The starting design was a 66-residue minibinder that rested its second and third helices against its target, a DUF7668 domain-containing protein, covering a set of strands and the loops and helix beside them.

Target sequence: MRFPKRDMSIEHPIPEVWKKPLEQVVIAMSNDDFELSNCVLNARLQSDDIAQLNRSNVLGYGCSLEPLSEEVWETSRYQWMGEYWEVIVDLCTKEEGVSDLALSCRIFSVENDFRYEIGLVYVP

Starting design: QSFEEIAEIIRKNLLKDLLKYKGKDALKEMSEIIKEYRKIWEEELGERGGRIAWIILIFEVLLQVQ

The predicted pose of the binder on its target:
Amino acid sequence: MRFPKRDMSIEHPIPEVWKKPLEQVVIAMSNDDFELSNCVLNARLQSDDIAQLNRSNVLGYGCSLEPLSEEVWETSRYQWMGEYWEVIVDLCTKEEGVSDLALSCRIFSVENDFRYEIGLVYVP
Amino acid sequence: QSFEEIAEIIRKNLLKDLLKYKGKDALKEMSEIIKEYRKIWEEELGERGGRIAWIILIFEVLLQVQ
């Protein structure tokens, strides 16, 4: 599927339109840019605390984040919540490949584009 | 038992268990507890227990533990 569905009843695999933006967010975090200072897409953190929480969570998990592999798209999911999409992206680490860590994200439709609000990285 | 009843029981018990670690550097221990509750979630809810509903519950609980 190229574009997201507004289907409140079930969750779906990540649409193609979101894959590159989500990959760029994870690349930034893998380079210790949890603030997303060098991320060029329309993304921001859900709250002021998210950068430090995510840095601490990744360090506390004891891993090195890696860019996303194609395998993460087999298990990552989204669902329409009525006004936005709730999204979970499975993450890769050097130690495990596809790991138990996941990124939470909210995505909003904005005038022919999307806004990405980045949430917590944790083991769900 | 309804989805809402099972989810609320899991949320309350998970929160109680994780609050023991509030203010501590215990993310690995907390992750192991979350894994155990994920198994209970899947067992009790089956097809009703989607990943998105689980993720929403977990992250709301984690924000309360911070």

From binder helix 2, L27 lay against target N57 and G60, S31 and I34 met the target's C-terminal residues, and K35 formed a salt bridge with target D100. From helix 3, R51 paired with target D90, I52 nestled against the strands, and W54, I55, I56, F59, L62 and L63 made up a hydrophobic face. All structures and effects on binding described here were predicted by computation, and none was measured in a laboratory. Each round was compared with the reference, the best design up to that point.

In round 1, G50A and W54V together left the design a weaker predicted binder. Binder G50, in a loop, had only grazed target E11, while W54 had rested on target P124. The variant could not be placed reliably on the target, and the effects of the paired substitutions could not be separated. Neither was kept.

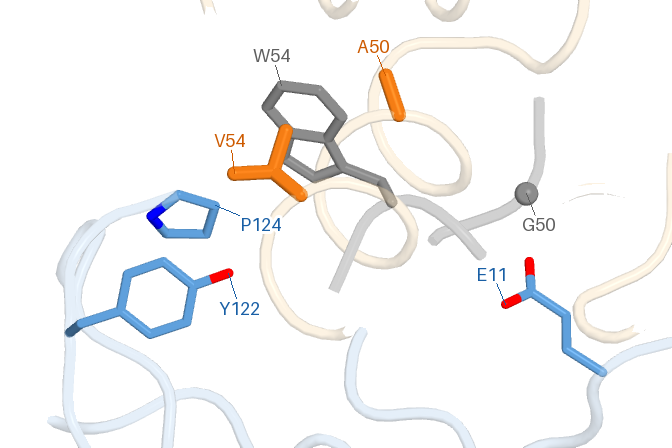
Binder G50A and W54V near target E11, Y122 and P124, with old side chains in gray, new ones in orange and target residues in blue. Throughout, dashed lines are the polar contacts of just the one model drawn; a bond that most other predictions lack is treated as absent in the text.

Under K28R, in round 2, modelled binding was essentially unaffected. The helix 2 lysine had brushed target Y61, and arginine merely brushed Y61 and G62. Exchanging long, positive side chains at the rim probably gave the target little to distinguish, and the starting design remained the reference.

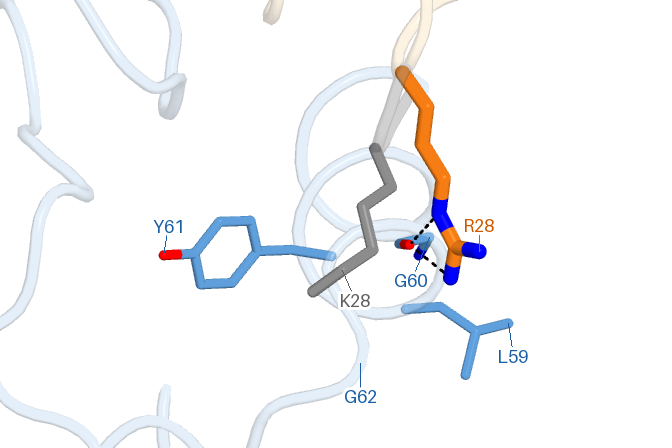
Binder K28R beside target L59, G60, Y61 and G62.

In round 3, A53K and F59K seemed, in the prediction, to strongly favor complex formation. On helix 3, F59 had lain against target S104 and L120, whereas K59 formed a salt bridge with target E86 and a hydrogen bond to S104. Binder position 53 went from no steady contact to a glancing one with target S9. Giving an acidic, polar patch a complementary partner was the likelier explanation, although neither substitution was tested alone. Both entered the reference.

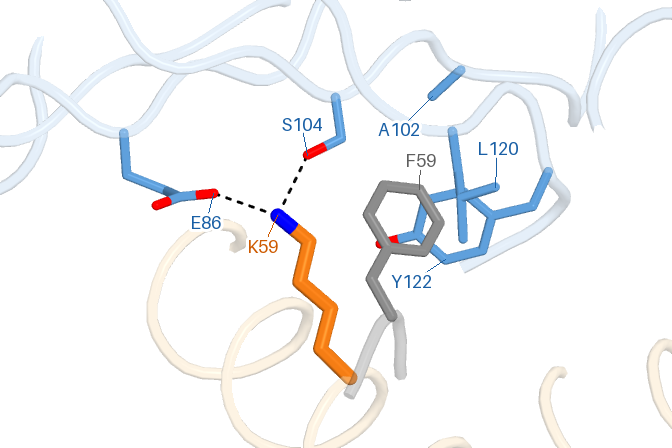
Binder F59K among target E86, A102, S104, L120 and Y122.

Introduced together in round 4, K35M and R51H severely compromised the computed affinity. Binder K35 had paired with target D100, and R51 had paired with target D90 while hydrogen bonding to the backbone of target T75. Methionine is uncharged and histidine short and mostly neutral, so lost charge pairing was a plausible cause. No dependable pose emerged to confirm this, and the pair was discarded.

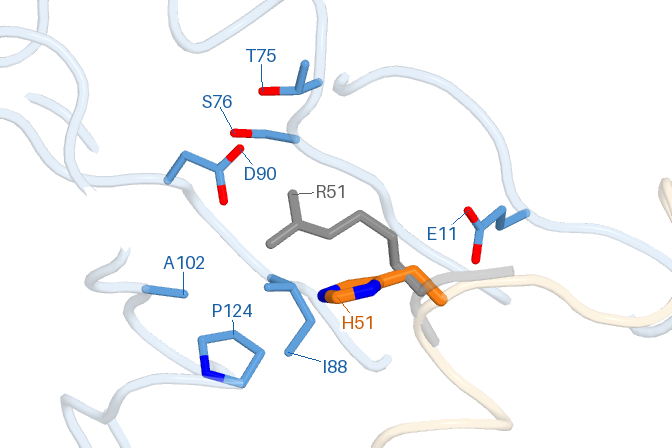
Binder R51H with target E11, T75, S76, I88, D90, A102 and P124.

In round 5, I52V made the design a far weaker binder in the model and was dropped. Near the start of helix 3, isoleucine had touched target E11, R77 to Q79 and E86 to I88. Valine, one carbon smaller, kept the backbone hydrogen bond to E11 but no longer reached V87 or I88, suggesting an underfilled pocket.

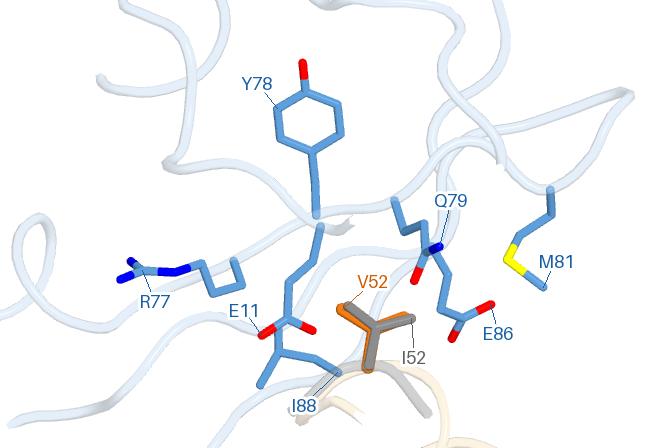
Binder I52V against target E11, R77, Y78, Q79, M81, E86 and I88.

Under L27F, in round 6, predicted binding was better. Phenylalanine preserved the leucine's contacts with target N57, G60 and Y61 and extended to Y122 and V123. The larger ring appeared to span the gap between the target's helix and its C-terminal segment. Although binder K28 lost its packing against target Y61, the variant became the reference.

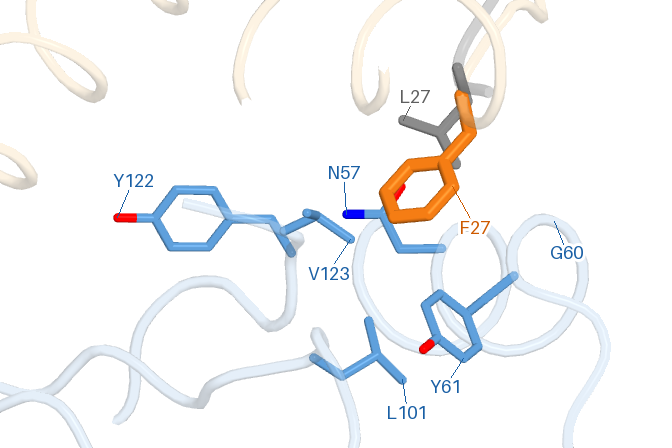
Binder L27F among target N57, G60, Y61, L101, Y122 and V123.

Round 7 applied I52V to this new reference, where it was predicted to strongly disfavor complex formation. Valine again fell short of target V87, and binder R51 again lost contact with target I88. The gain on helix 2 apparently did nothing to relax the fit required here, so I52 stayed.

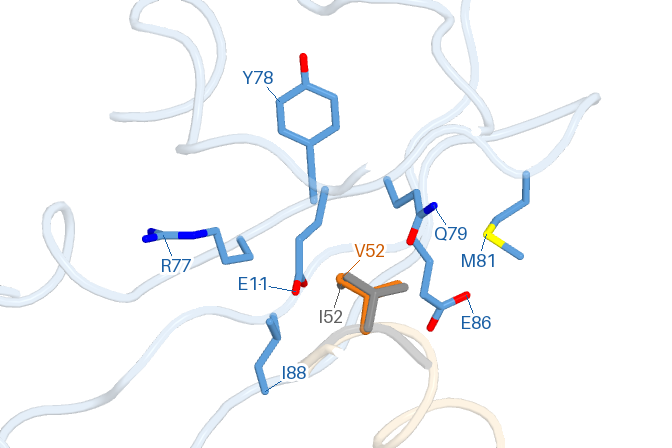
Binder I52V, in the F27 background, with target E11, R77, Y78, Q79, M81, E86 and I88.

Introduced into helix 3 in round 8, I55Y lowered the expected affinity and was not retained. Like isoleucine, tyrosine touched target I88 and P124. It also reached target A102 and S104 and hydrogen bonded to the target backbone at A102, L120 and Y122. However, binder S31, I34 and K35 lost packing against target V123, P124 and D100, respectively. The bulky ring may have won its local contacts by unseating helix 2.

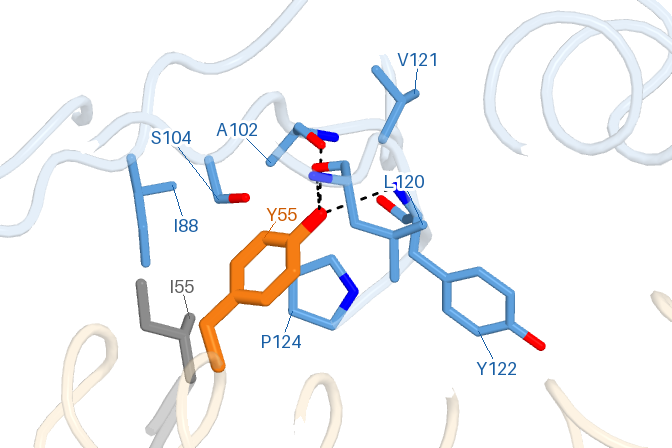
Binder I55Y with target I88, A102, S104, L120, V121, Y122 and P124.

In round 9, I52L produced a much weaker predicted binder and was set aside. Leucine matches isoleucine in size but branches farther from the backbone, and like valine it missed target V87. Helix 2 also lost contacts with target Y122, V123 and P124. Shape, as well as volume, therefore seemed to matter in this pocket.

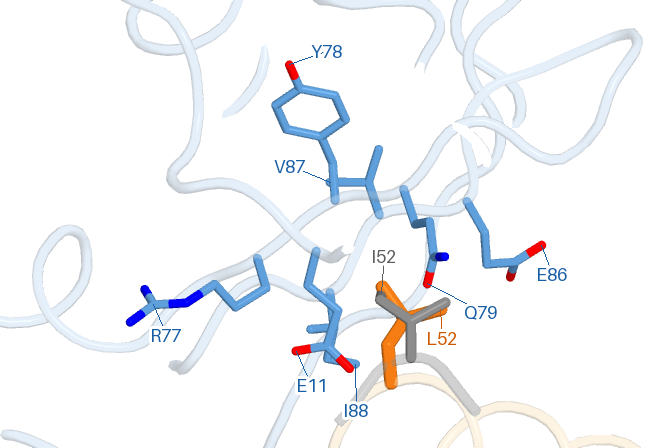
Binder I52L against target E11, R77, Y78, Q79, E86, V87 and I88.

Under F27Y, in round 10, computed binding was far worse. Tyrosine still met target N57, G60 and Y61 but gave up Y122 and V123, while binder S31, I34 and K35 also lost packing. The added hydroxyl probably found neither room nor a partner to repay its removal from water. The reference kept F27.

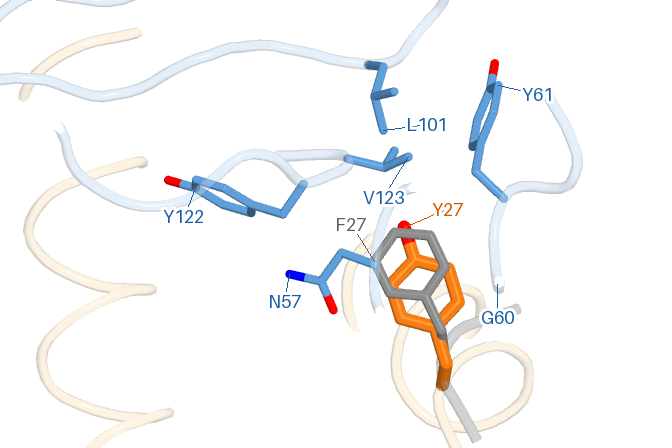
Binder F27Y among target N57, G60, Y61, L101, Y122 and V123.

Relative to the reference, W54F in round 11 was modelled as greatly disfavoring complex formation, and it was rejected. Either ring at this helix 3 position rested on target P124, and the only contact lost was the hydrogen bond from binder K59 to target S104. Tryptophan's broader face may have covered the proline better, but the contacts did not explain so large an effect.

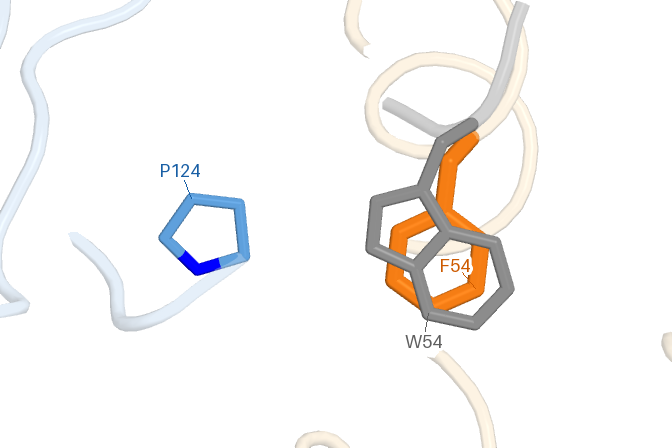
Binder W54F beside target P124.

Introduced in round 12, K35H sharply reduced the predicted affinity and was not adopted. Lysine had stretched from helix 2 to lie along target D100 and V123 and form its salt bridge with D100. Histidine made no lasting contact with the target, presumably lacking both the reach and a dependable charge.

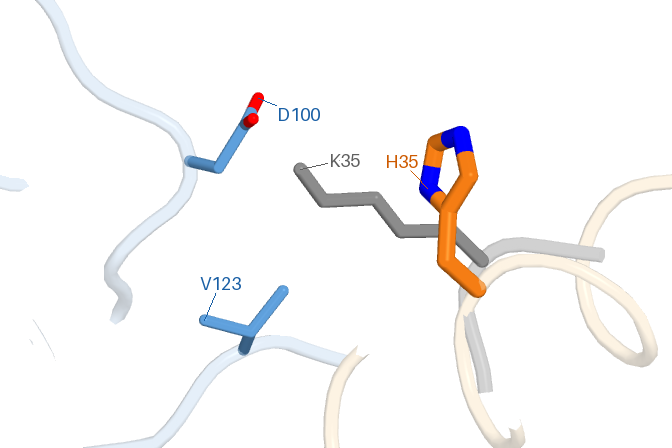
Binder K35H near target D100 and V123.

In round 13, I34V left the design about as good a binder in the prediction. Both side chains touched target P124, and no other contact changed. Unlike binder position 52, this helix 2 site appeared to have little use for isoleucine's extra carbon. With no clear gain, the reference retained I34.

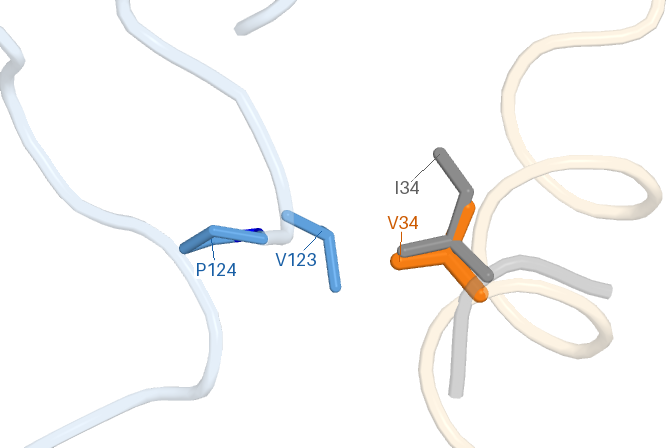
Binder I34V beside target V123 and P124.

Under K35N, in round 14, modelled binding was much worse, and K35 stayed. Short, neutral asparagine lost the salt bridge to target D100 and the contact with V123, while binder R38 and I55 let go of target P124. Together with the histidine result, this suggested that polarity alone could not replace a long, positive side chain.

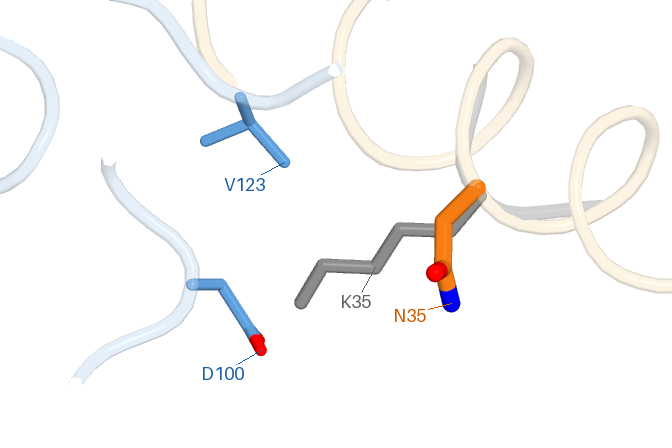
Binder K35N near target D100 and V123.

Round 15 combined R51N and K59Y, which were predicted to weigh heavily against complex formation. Binder N51 hydrogen bonded to target E11 but lacked the arginine's links to target T75, I88 and D90. Binder Y59 hydrogen bonded to target Q46 and lay against S104, G119 and L120, giving up the salt bridge to target E86. The new neutral contacts probably could not repay the lost charge pairs, though each substitution's share was unknown. Neither was carried forward.

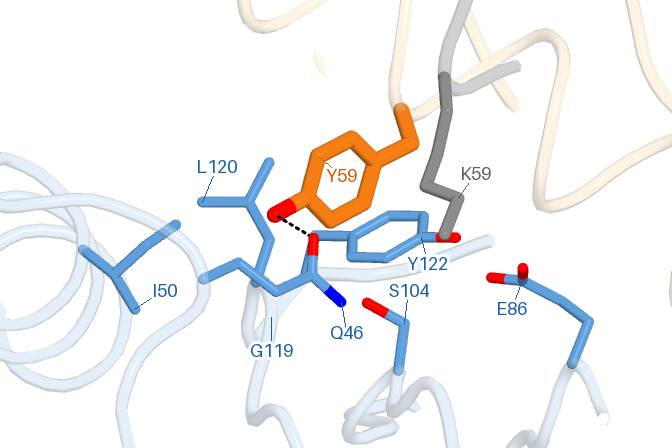
Binder K59Y with target Q46, I50, E86, S104, G119, L120 and Y122.

Introduced into helix 3 in round 16, I58S improved the computed affinity and was kept. Isoleucine had leaned on target Y122, whereas serine hydrogen bonded to it, as did the backbone of binder I55. Binder F27 gained contact with target L101, and K59 reached target L120 while losing its hydrogen bond to S104. A small polar side chain may have let the target's tyrosine settle closer to the helix.

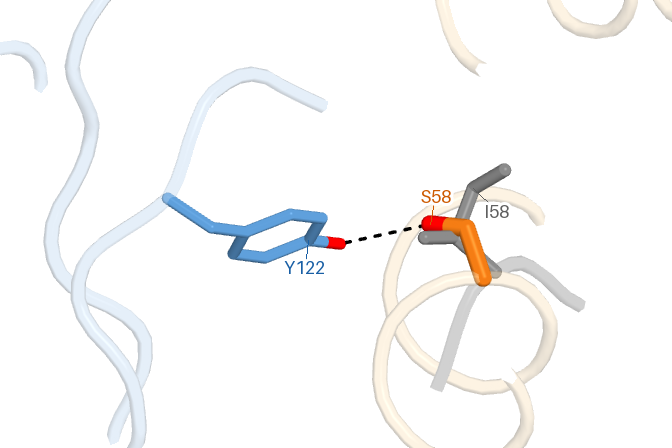
Binder I58S beside target Y122.

The best design overall thus carried L27F, A53K, I58S and F59K. It was predicted to bind far better than the starting design, through a confidently modelled interface.

Final design: QSFEEIAEIIRKNLLKDLLKYKGKDAFKEMSEIIKEYRKIWEEELGERGGRIKWIILSKEVLLQVQ

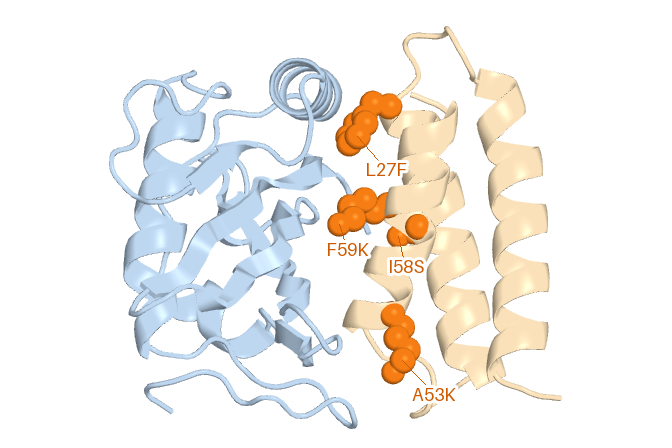
The whole final complex, with the target in pale blue, the binder in pale orange and the side chains changed by L27F, A53K, I58S and F59K as orange spheres.

Against this target, the predictions favored closely fitted hydrophobic side chains flanked by long, positive ones. Binder K35, R51 and K59 answered target D100, D90 and E86, respectively, although only position 35 was varied alone. Among the binder's hydrophobic positions, 52 called for isoleucine to reach target V87, 27 for phenylalanine to span target Y61 and Y122, and 54 for tryptophan over target P124. At binder position 58, a serine able to hydrogen bond to target Y122 was preferred to isoleucine, while positions 28 and 34 tolerated conservative substitutions. The predictions argued against removing the paired charges, shortening or rebranching binder I52, shrinking W54, or placing tyrosine at 27 or 55, even where the replacement made new contacts of its own.